# Shaping a minibinder against a YCII-related protein

The target was a YCII-related domain-containing protein from Ophiocordyceps australis, possibly just one domain of it: MASSIAKKYDFIVLVPDKPNAQAKRLQVRPLHMQKLTPKVESGTWKLGGAILNELPKDDNPNGFNFAGSALICVAENKDQVIQQLRDDVYATEGVWDVDNAQIYPFICATR

The starting design was an 84-residue minibinder: MYEKSEKEIIEELKKMNQEDRIERRQELYYRLYQLSQLPKKTKEDRKEAEFLKELLRKIIKEFFPKHLYLNQQIIDDYDRLLNQ

Predicted structure:
């Protein structure tokens, strides 16, 4: 059963925004998105999206009532997932409340 | 402005492997970010931003179709920021 290759797992992540983060989130959103694109292309992030407090009224992000982000991250352990979050521009620019992120190992049944 | 035309840049990309294409796309995205953050944009800054947006729209369609929607959202976000 032993493997010489480090095992990686999926983690589902719910990371809340800090209070009053809406303007900053919109300001840096394209930088966040462009930096995550290689992670999606490499498979390090399998899912990424915004959590909203209510249904959107249209498709313009300027009007979204953001609550935080949801991700599926690939890592060896939870500490590596926390590192991925802390390195993100949303964390370094004060959008994400990483200390209150909910992080769980995740078994994806459909994809 | 850019010394190379849109056409010349696309022809260079055709000769690259995908890892080099990703690196080039990320450089173009970062320049667009820098422009979007300027407190005052000159006419030349706006012209450069328009060039980059048009170039990136073609690049993502031709070389990154698997994640086209994600890449289109990035360009749309910059369009919103630059028009504020």
């Amino acid at each position: 059963m032993a493997s010489s290759i480090a095992k990686k797992y999926d983690f589902i992540v719910l990371v809340p925004d800090k209070p009053n983060a809406q303007a900053k989130r919109l300001q840096v959103r394209p930088l966040h998105m462009q930096k995550l694109t290689p992670k999606v292309e490499s498979g390090t992030w399998k899912l990424g999206g915004a959590i909203l407090n209510e249904l959107p009224k249209d498709d313009n992000p300027n009007g979204f009532n953001f609550a935080g982000s949801a991700l599926i991250c690939v890592a060896e352990n939870k500490d590596q997932v926390i590192q991925q979050l802390r390195d993100d521009v949303y964390a370094t620019e004060g959008v994400w409340d990483v200390d209150n992120a909910q992080i769980y190992p995740f078994i994806c049944a459909t994809r | 402005m850019y010394e190379k035309s849109e056409k010349e840049i696309i022809e260079e990309l055709k000769k690259m492997n995908q890892e080099d294409r990703i690196e080039r796309r990320q450089e173009l995205y970062y320049r667009l970010y820098q422009l979007s953050q300027l407190p005052k944009k000159t006419k030349e800054d706006r012209k450069e931003a328009e060039f980059l947006k048009e170039l990136l729209r073609k690049i993502i369609k031709e070389f990154f179709p698997k994640h086209l929607y994600l890449n289109q959202q990035i360009i749309d976000d910059y369009d919103r920021l630059l028009n504020q």

The site was a helical stretch of the target from L26 to E41, together with nearby P61 and N62. The binder faced it with helix 2, helix 4 and the loop leading into helix 4. All the structures and binding outcomes here came from a model, and none was measured. Each variant was built on, and compared with, the best design so far, which we will call the template.

## Along helices 2 and 4

The first variant, Y33F, left predicted affinity about where it was. Both rings packed against target L31 from the binder's helix 2, so the tyrosine hydroxyl seemed to add little to this hydrophobic contact.

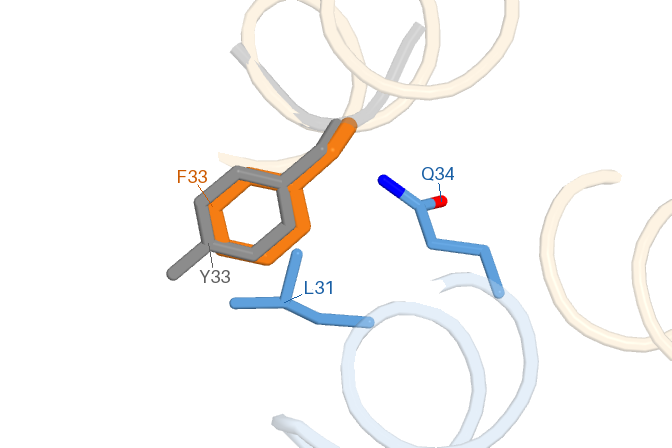
Y33F near target L31 and Q34, with the old side chain in gray, the new one in orange and target residues in blue. Dashes in these pictures mark polar contacts in a single prediction; the text goes by what most predictions agree on, which may be fewer bonds.

With I22Y/L81A, computed binding went down. In helix 2, the tyrosine rested against target E41, which isoleucine had only grazed. In helix 4, alanine gave up the leucine's packing on target Q27 and P30. That lost nonpolar surface was a plausible cause, although the two mutations were not separated.

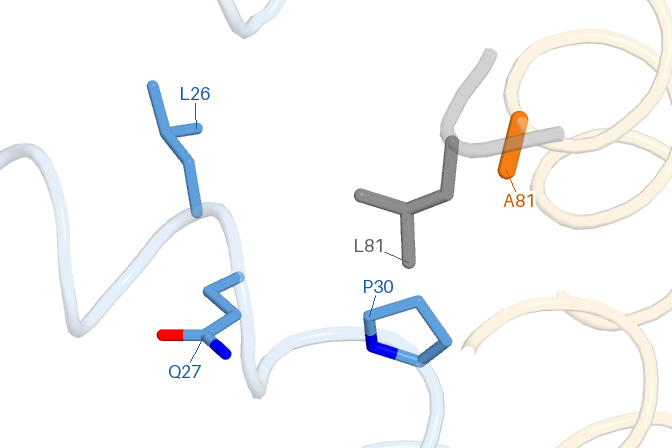
L81A with target L26, Q27 and P30.

Predicted affinity also fell with L70N. This helix 4 leucine had nestled against target L36, T37 and V40, whereas asparagine only brushed V40. Binder H67 lost V40 as well, and binder L81 lost target P30. A polar amide was probably a poor partner for such a greasy patch.

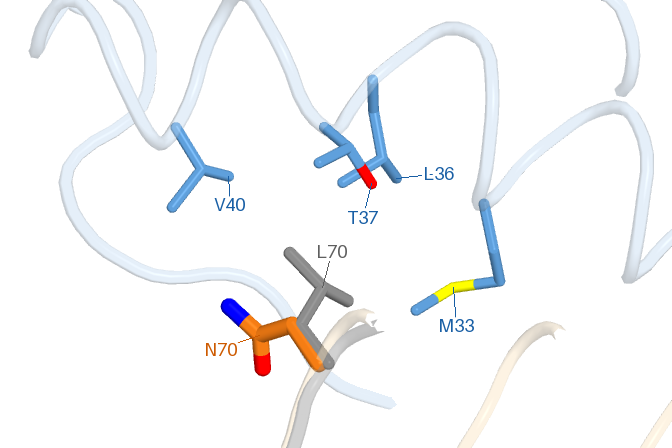
L70N with target M33, L36, T37 and V40.

R25Y/R80Y made little difference to computed binding. In helix 2, position 25 traded a salt bridge with target E41 for packing and a hydrogen bond on target T37. In helix 4, position 80 moved from target P61 to N62 and no longer held a positive charge near target R29. Gains and losses may have cancelled, and the template stayed.

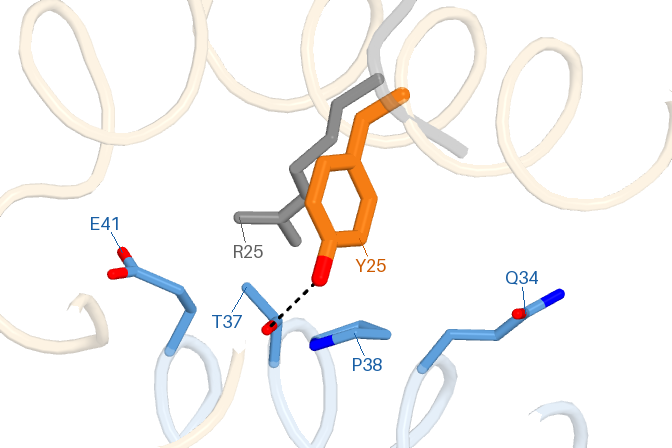
R25Y with target Q34, T37, P38 and E41.

## The middle of helix 4 and its surroundings

Y29Q/I74N sent predicted affinity sharply down. Binder Y29, in helix 2, had lain against target Q34, and I74, in helix 4, against target M33 and Q34. The model could not place the variant reliably, so there were no new contacts to read. Making both side chains more polar may have stripped the centre of its packing.

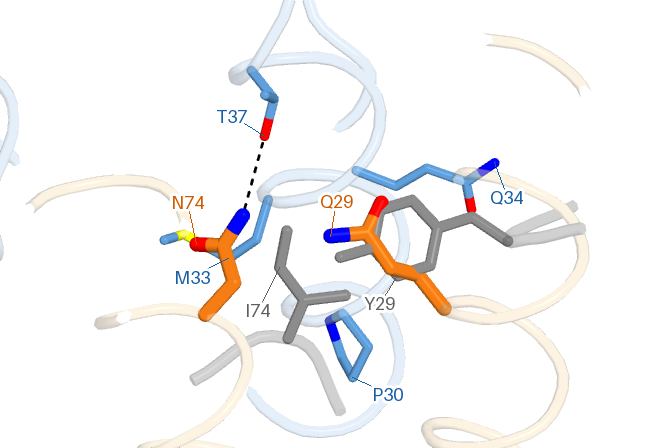
I74N and Y29Q with target P30, M33, Q34 and T37.

Computed binding dropped steeply with I22E/I74T, and again no dependable complex emerged. Threonine kept isoleucine's branched shape but offered target M33 less hydrocarbon, while glutamate at position 22 could have repelled target E41. Either might have contributed.

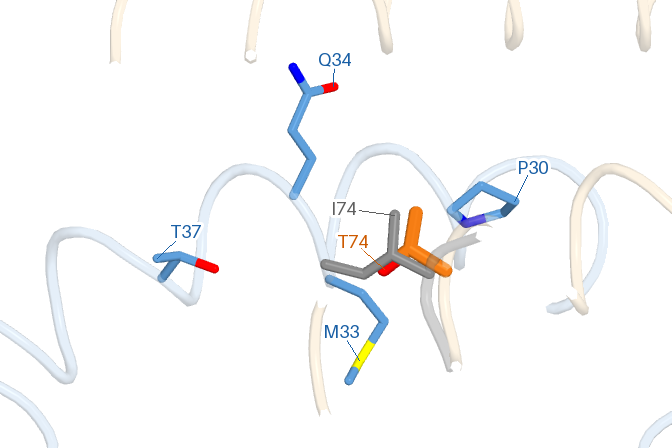
I74T with target P30, M33, Q34 and T37.

For Y78W, predicted affinity was essentially unchanged. The helix 4 tyrosine had packed on target P30 and Q34 and hydrogen-bonded to Q34, while tryptophan made no lasting contact. Elsewhere, binder I22 reached target P38, and binder N71 formed a hydrogen bond with target E41. The tyrosine's contacts thus looked replaceable.

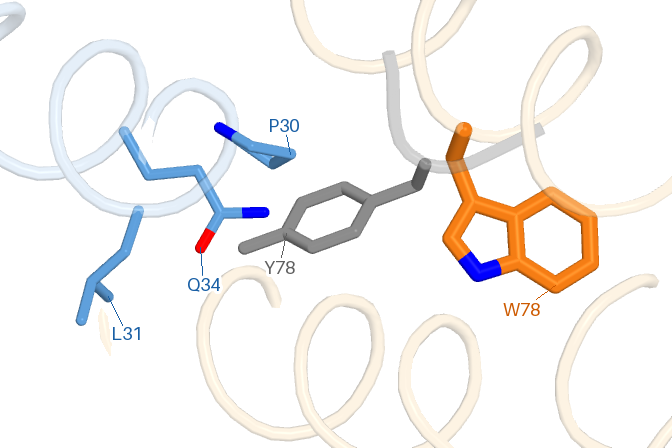
Y78W with target P30, L31 and Q34.

I74L was likewise neutral for computed binding. Leucine covered target M33 and Q34 as isoleucine had, with some reshuffling of contacts elsewhere. An aliphatic side chain of the same size apparently served equally well. The starting design remained the template.

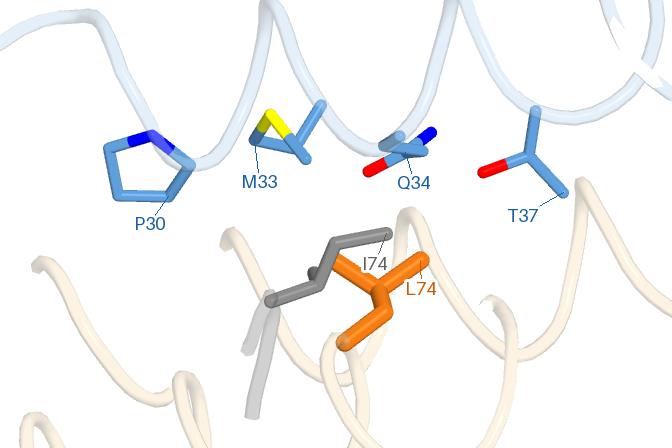
I74L with target P30, M33, Q34 and T37.

## Around target T37

N71H was expected to enhance affinity, and it became the template. The helix 4 asparagine had only skimmed target T37 and E41, but histidine packed against T37. Binder Q37 also gained packing and a backbone hydrogen bond at target Q27, although binder L70 lost target L36. The larger ring probably filled space that asparagine had left open.

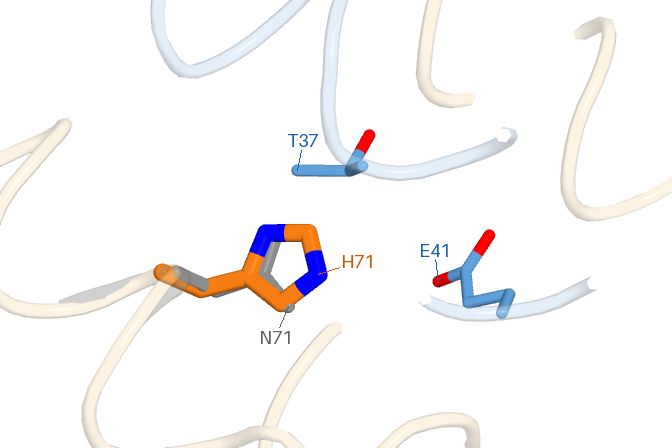
N71H with target T37 and E41.

On this new template, L70K made predicted affinity fall a long way. Leucine had packed on target T37 and V40, while lysine made only glancing contact with target M33 and T37. Binder H67 lost V40 too. As with asparagine, the likely trouble was a polar group on a nonpolar patch, this time with a charge that is costly to bury.

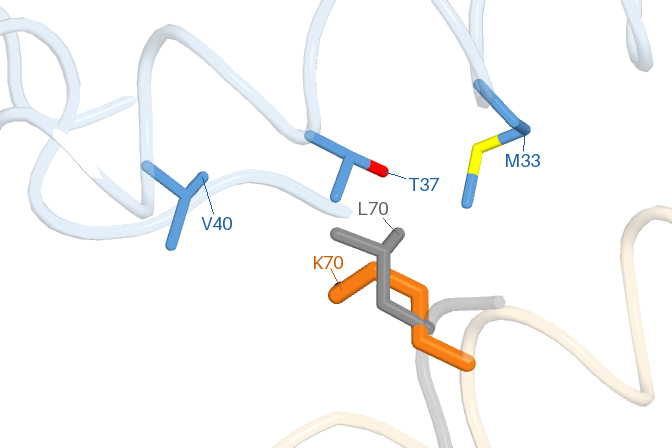
L70K with target M33, T37 and V40.

Computed binding went down with Q26T. From helix 2, glutamine had hydrogen-bonded to target T37 and the backbone of Q34, and had packed on target P38. Threonine kept none of these contacts, presumably because it was too short to reach.

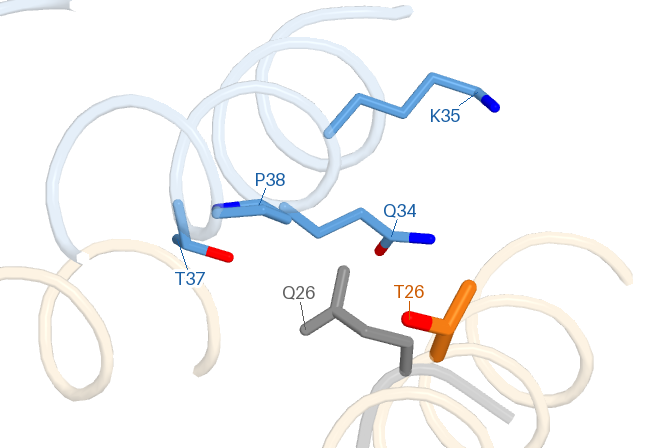
Q26T with target Q34, K35, T37 and P38.

I74M/D77A was expected to reduce affinity greatly, and the model found no trustworthy arrangement for it. In helix 4, D77 had packed on target R29 and P30 and formed a salt bridge with R29, which alanine could not do. Methionine was hydrophobic but more flexible than the isoleucine that had covered target M33 and Q34. The blame could not be divided.

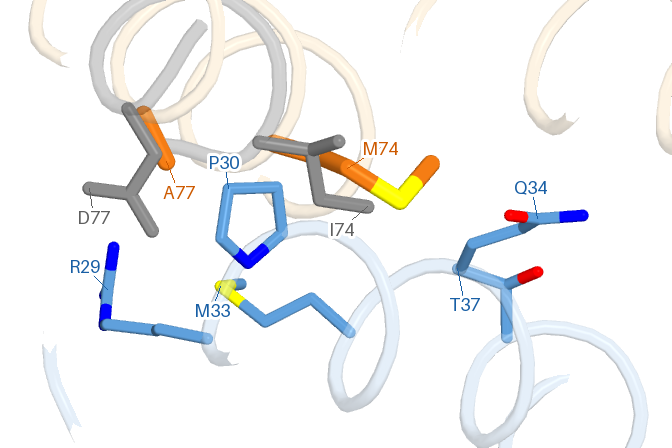
I74M and D77A with target R29, P30, M33, Q34 and T37.

With R25Y/L70E, predicted affinity fell. Tyrosine kept a hydrogen bond to target T37 and added packing there, but lost the salt bridge to target E41. Glutamate abandoned the leucine's hold on target T37 and V40 and scarcely reached target M33. Since R25Y had appeared in a neutral pair, and other polar residues at 70 had fared poorly, L70E was the likelier cause.

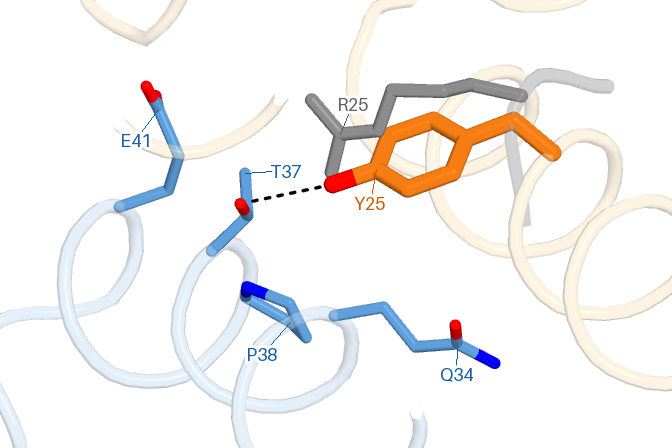
R25Y with target Q34, T37, P38 and E41.

R25Q alone barely moved computed binding and was not kept. Glutamine preserved the arginine's hydrogen bond to target T37 without the salt bridge to target E41. That ion pair seemed dispensable, perhaps because water competes well for exposed charges.

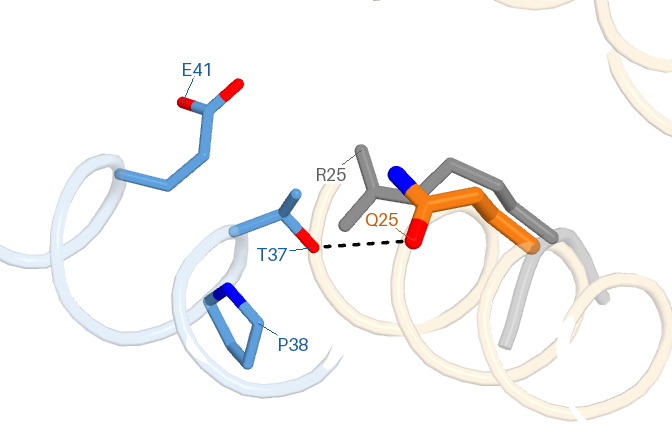
R25Q with target T37, P38 and E41.

R25L/I74F lowered predicted affinity. Leucine packed on target T37 in place of the arginine's polar contacts. Phenylalanine kept target M33 but shifted from Q34 to L36. Binder Y29 also lost target Q34, and binder Q26 lost its side-chain hydrogen bonds. The bulky ring may have pushed the helices out of place, though R25L could have shared the cost.

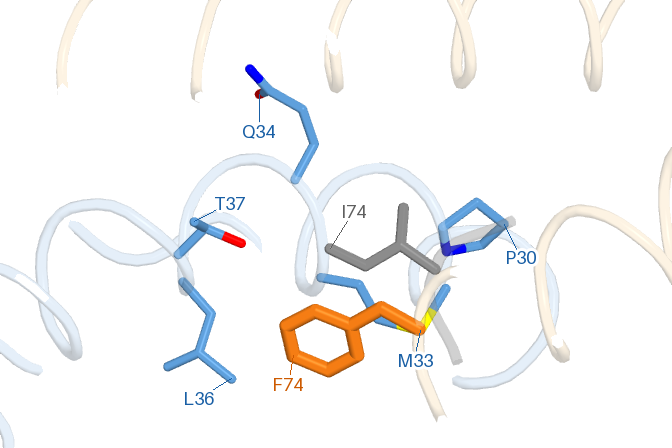
I74F with target P30, M33, Q34, L36 and T37.

## The loop, helix 4 and helix 3

Computed binding went up with H67Y/D77E, which was carried forward as the template. In the loop, tyrosine packed on target V40 and E41, as histidine had. Glutamate retained the salt bridge with target R29 but lost the aspartate's packing on R29 and P30. A broader ring or a longer reach to the arginine might have helped, but the contacts did not explain the gain or assign it to either mutation.

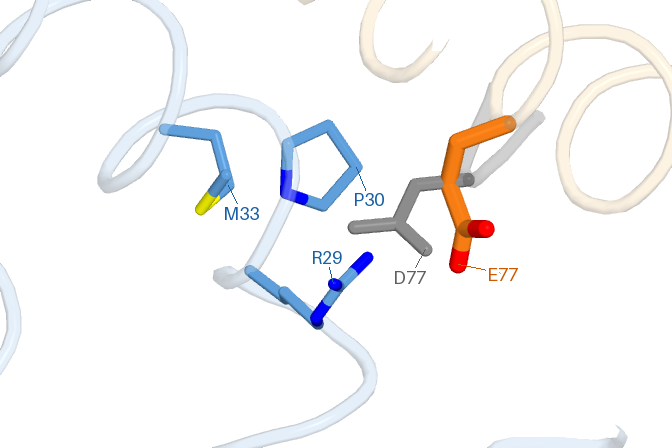
D77E with target R29, P30 and M33.

Predicted affinity rose with Y78N, and this variant took over as the template. Asparagine still packed on target P30 but gave up the tyrosine's hydrogen bond to target Q34. Binder Y33 gained target P30, binder Q73 gained target M33, and binder Q37 regained the backbone of target Q27, while binder R25 and Q26 lost their hydrogen bonds to target T37. Given that tryptophan had been neutral, a large ring seemed unnecessary here, and a smaller residue perhaps let its neighbours settle closer.

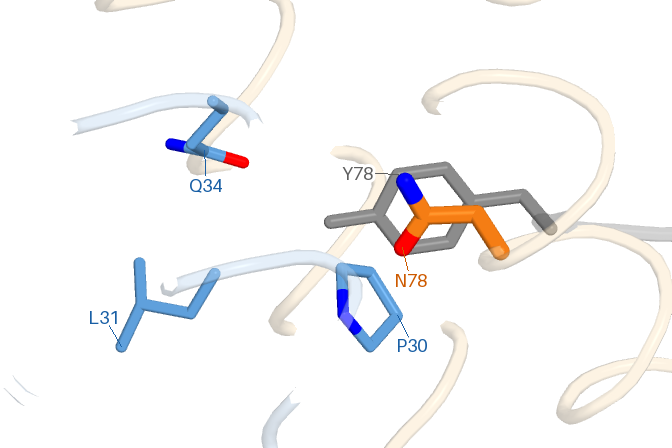
Y78N with target P30, L31 and Q34.

L55A had no clear effect on computed binding and was not retained. The position lay in helix 3, and neither leucine nor alanine made steady contact with the target, which probably explained the indifference.

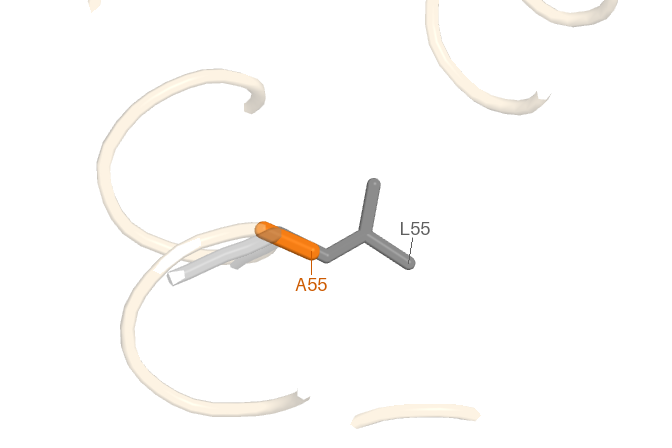
L55A, with no target residue close enough to be drawn.

## What this target wants from a binder

The best design carried H67Y/N71H/D77E/Y78N. Its predicted affinity was far above that of the start, and its interface was modelled with confidence.

Its sequence was: MYEKSEKEIIEELKKMNQEDRIERRQELYYRLYQLSQLPKKTKEDRKEAEFLKELLRKIIKEFFPKYLYLHQQIIDENDRLLNQ

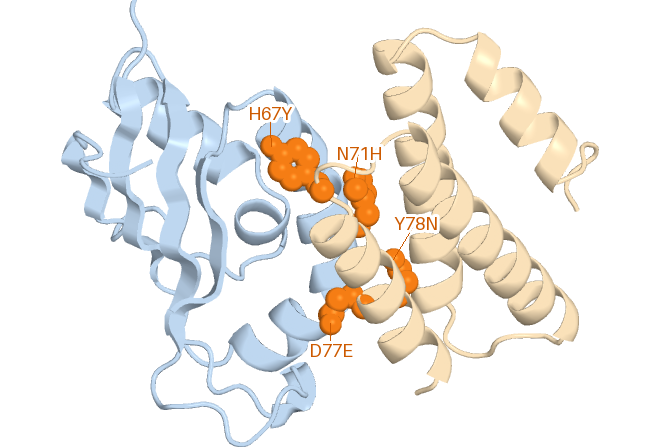
The final complex, with the target in pale blue, the binder in pale orange and side chains that differ from the start as orange spheres.

The predictions favored a hydrophobic core on binder helix 4, with leucine at 70 against target L36, T37 and V40, and isoleucine or leucine at 74 against target M33 and Q34. Polar or charged residues at 70 were consistently disfavored. Polar residues, methionine and phenylalanine at 74 all appeared in variants with lower computed binding, though always with a second mutation.

Around that core, the predictions favored a long polar glutamine at binder position 26, reaching the backbone of target Q34, and histidine at 71, which in the final model packed on target T37 and hydrogen-bonded to E41. They also favored a small asparagine at 78, against target P30. Tyrosine at 67, over target V40 and E41, and glutamate at 77, facing target R29, were supported as a pair.

More tentatively, the predictions argued against removing the acid at binder position 77, the ring at 29 or the leucine at 81, each lost only in double mutants. They left more freedom at 25, where the charge was optional, at 33, where either tyrosine or phenylalanine covered target L31, and at 55, away from the interface.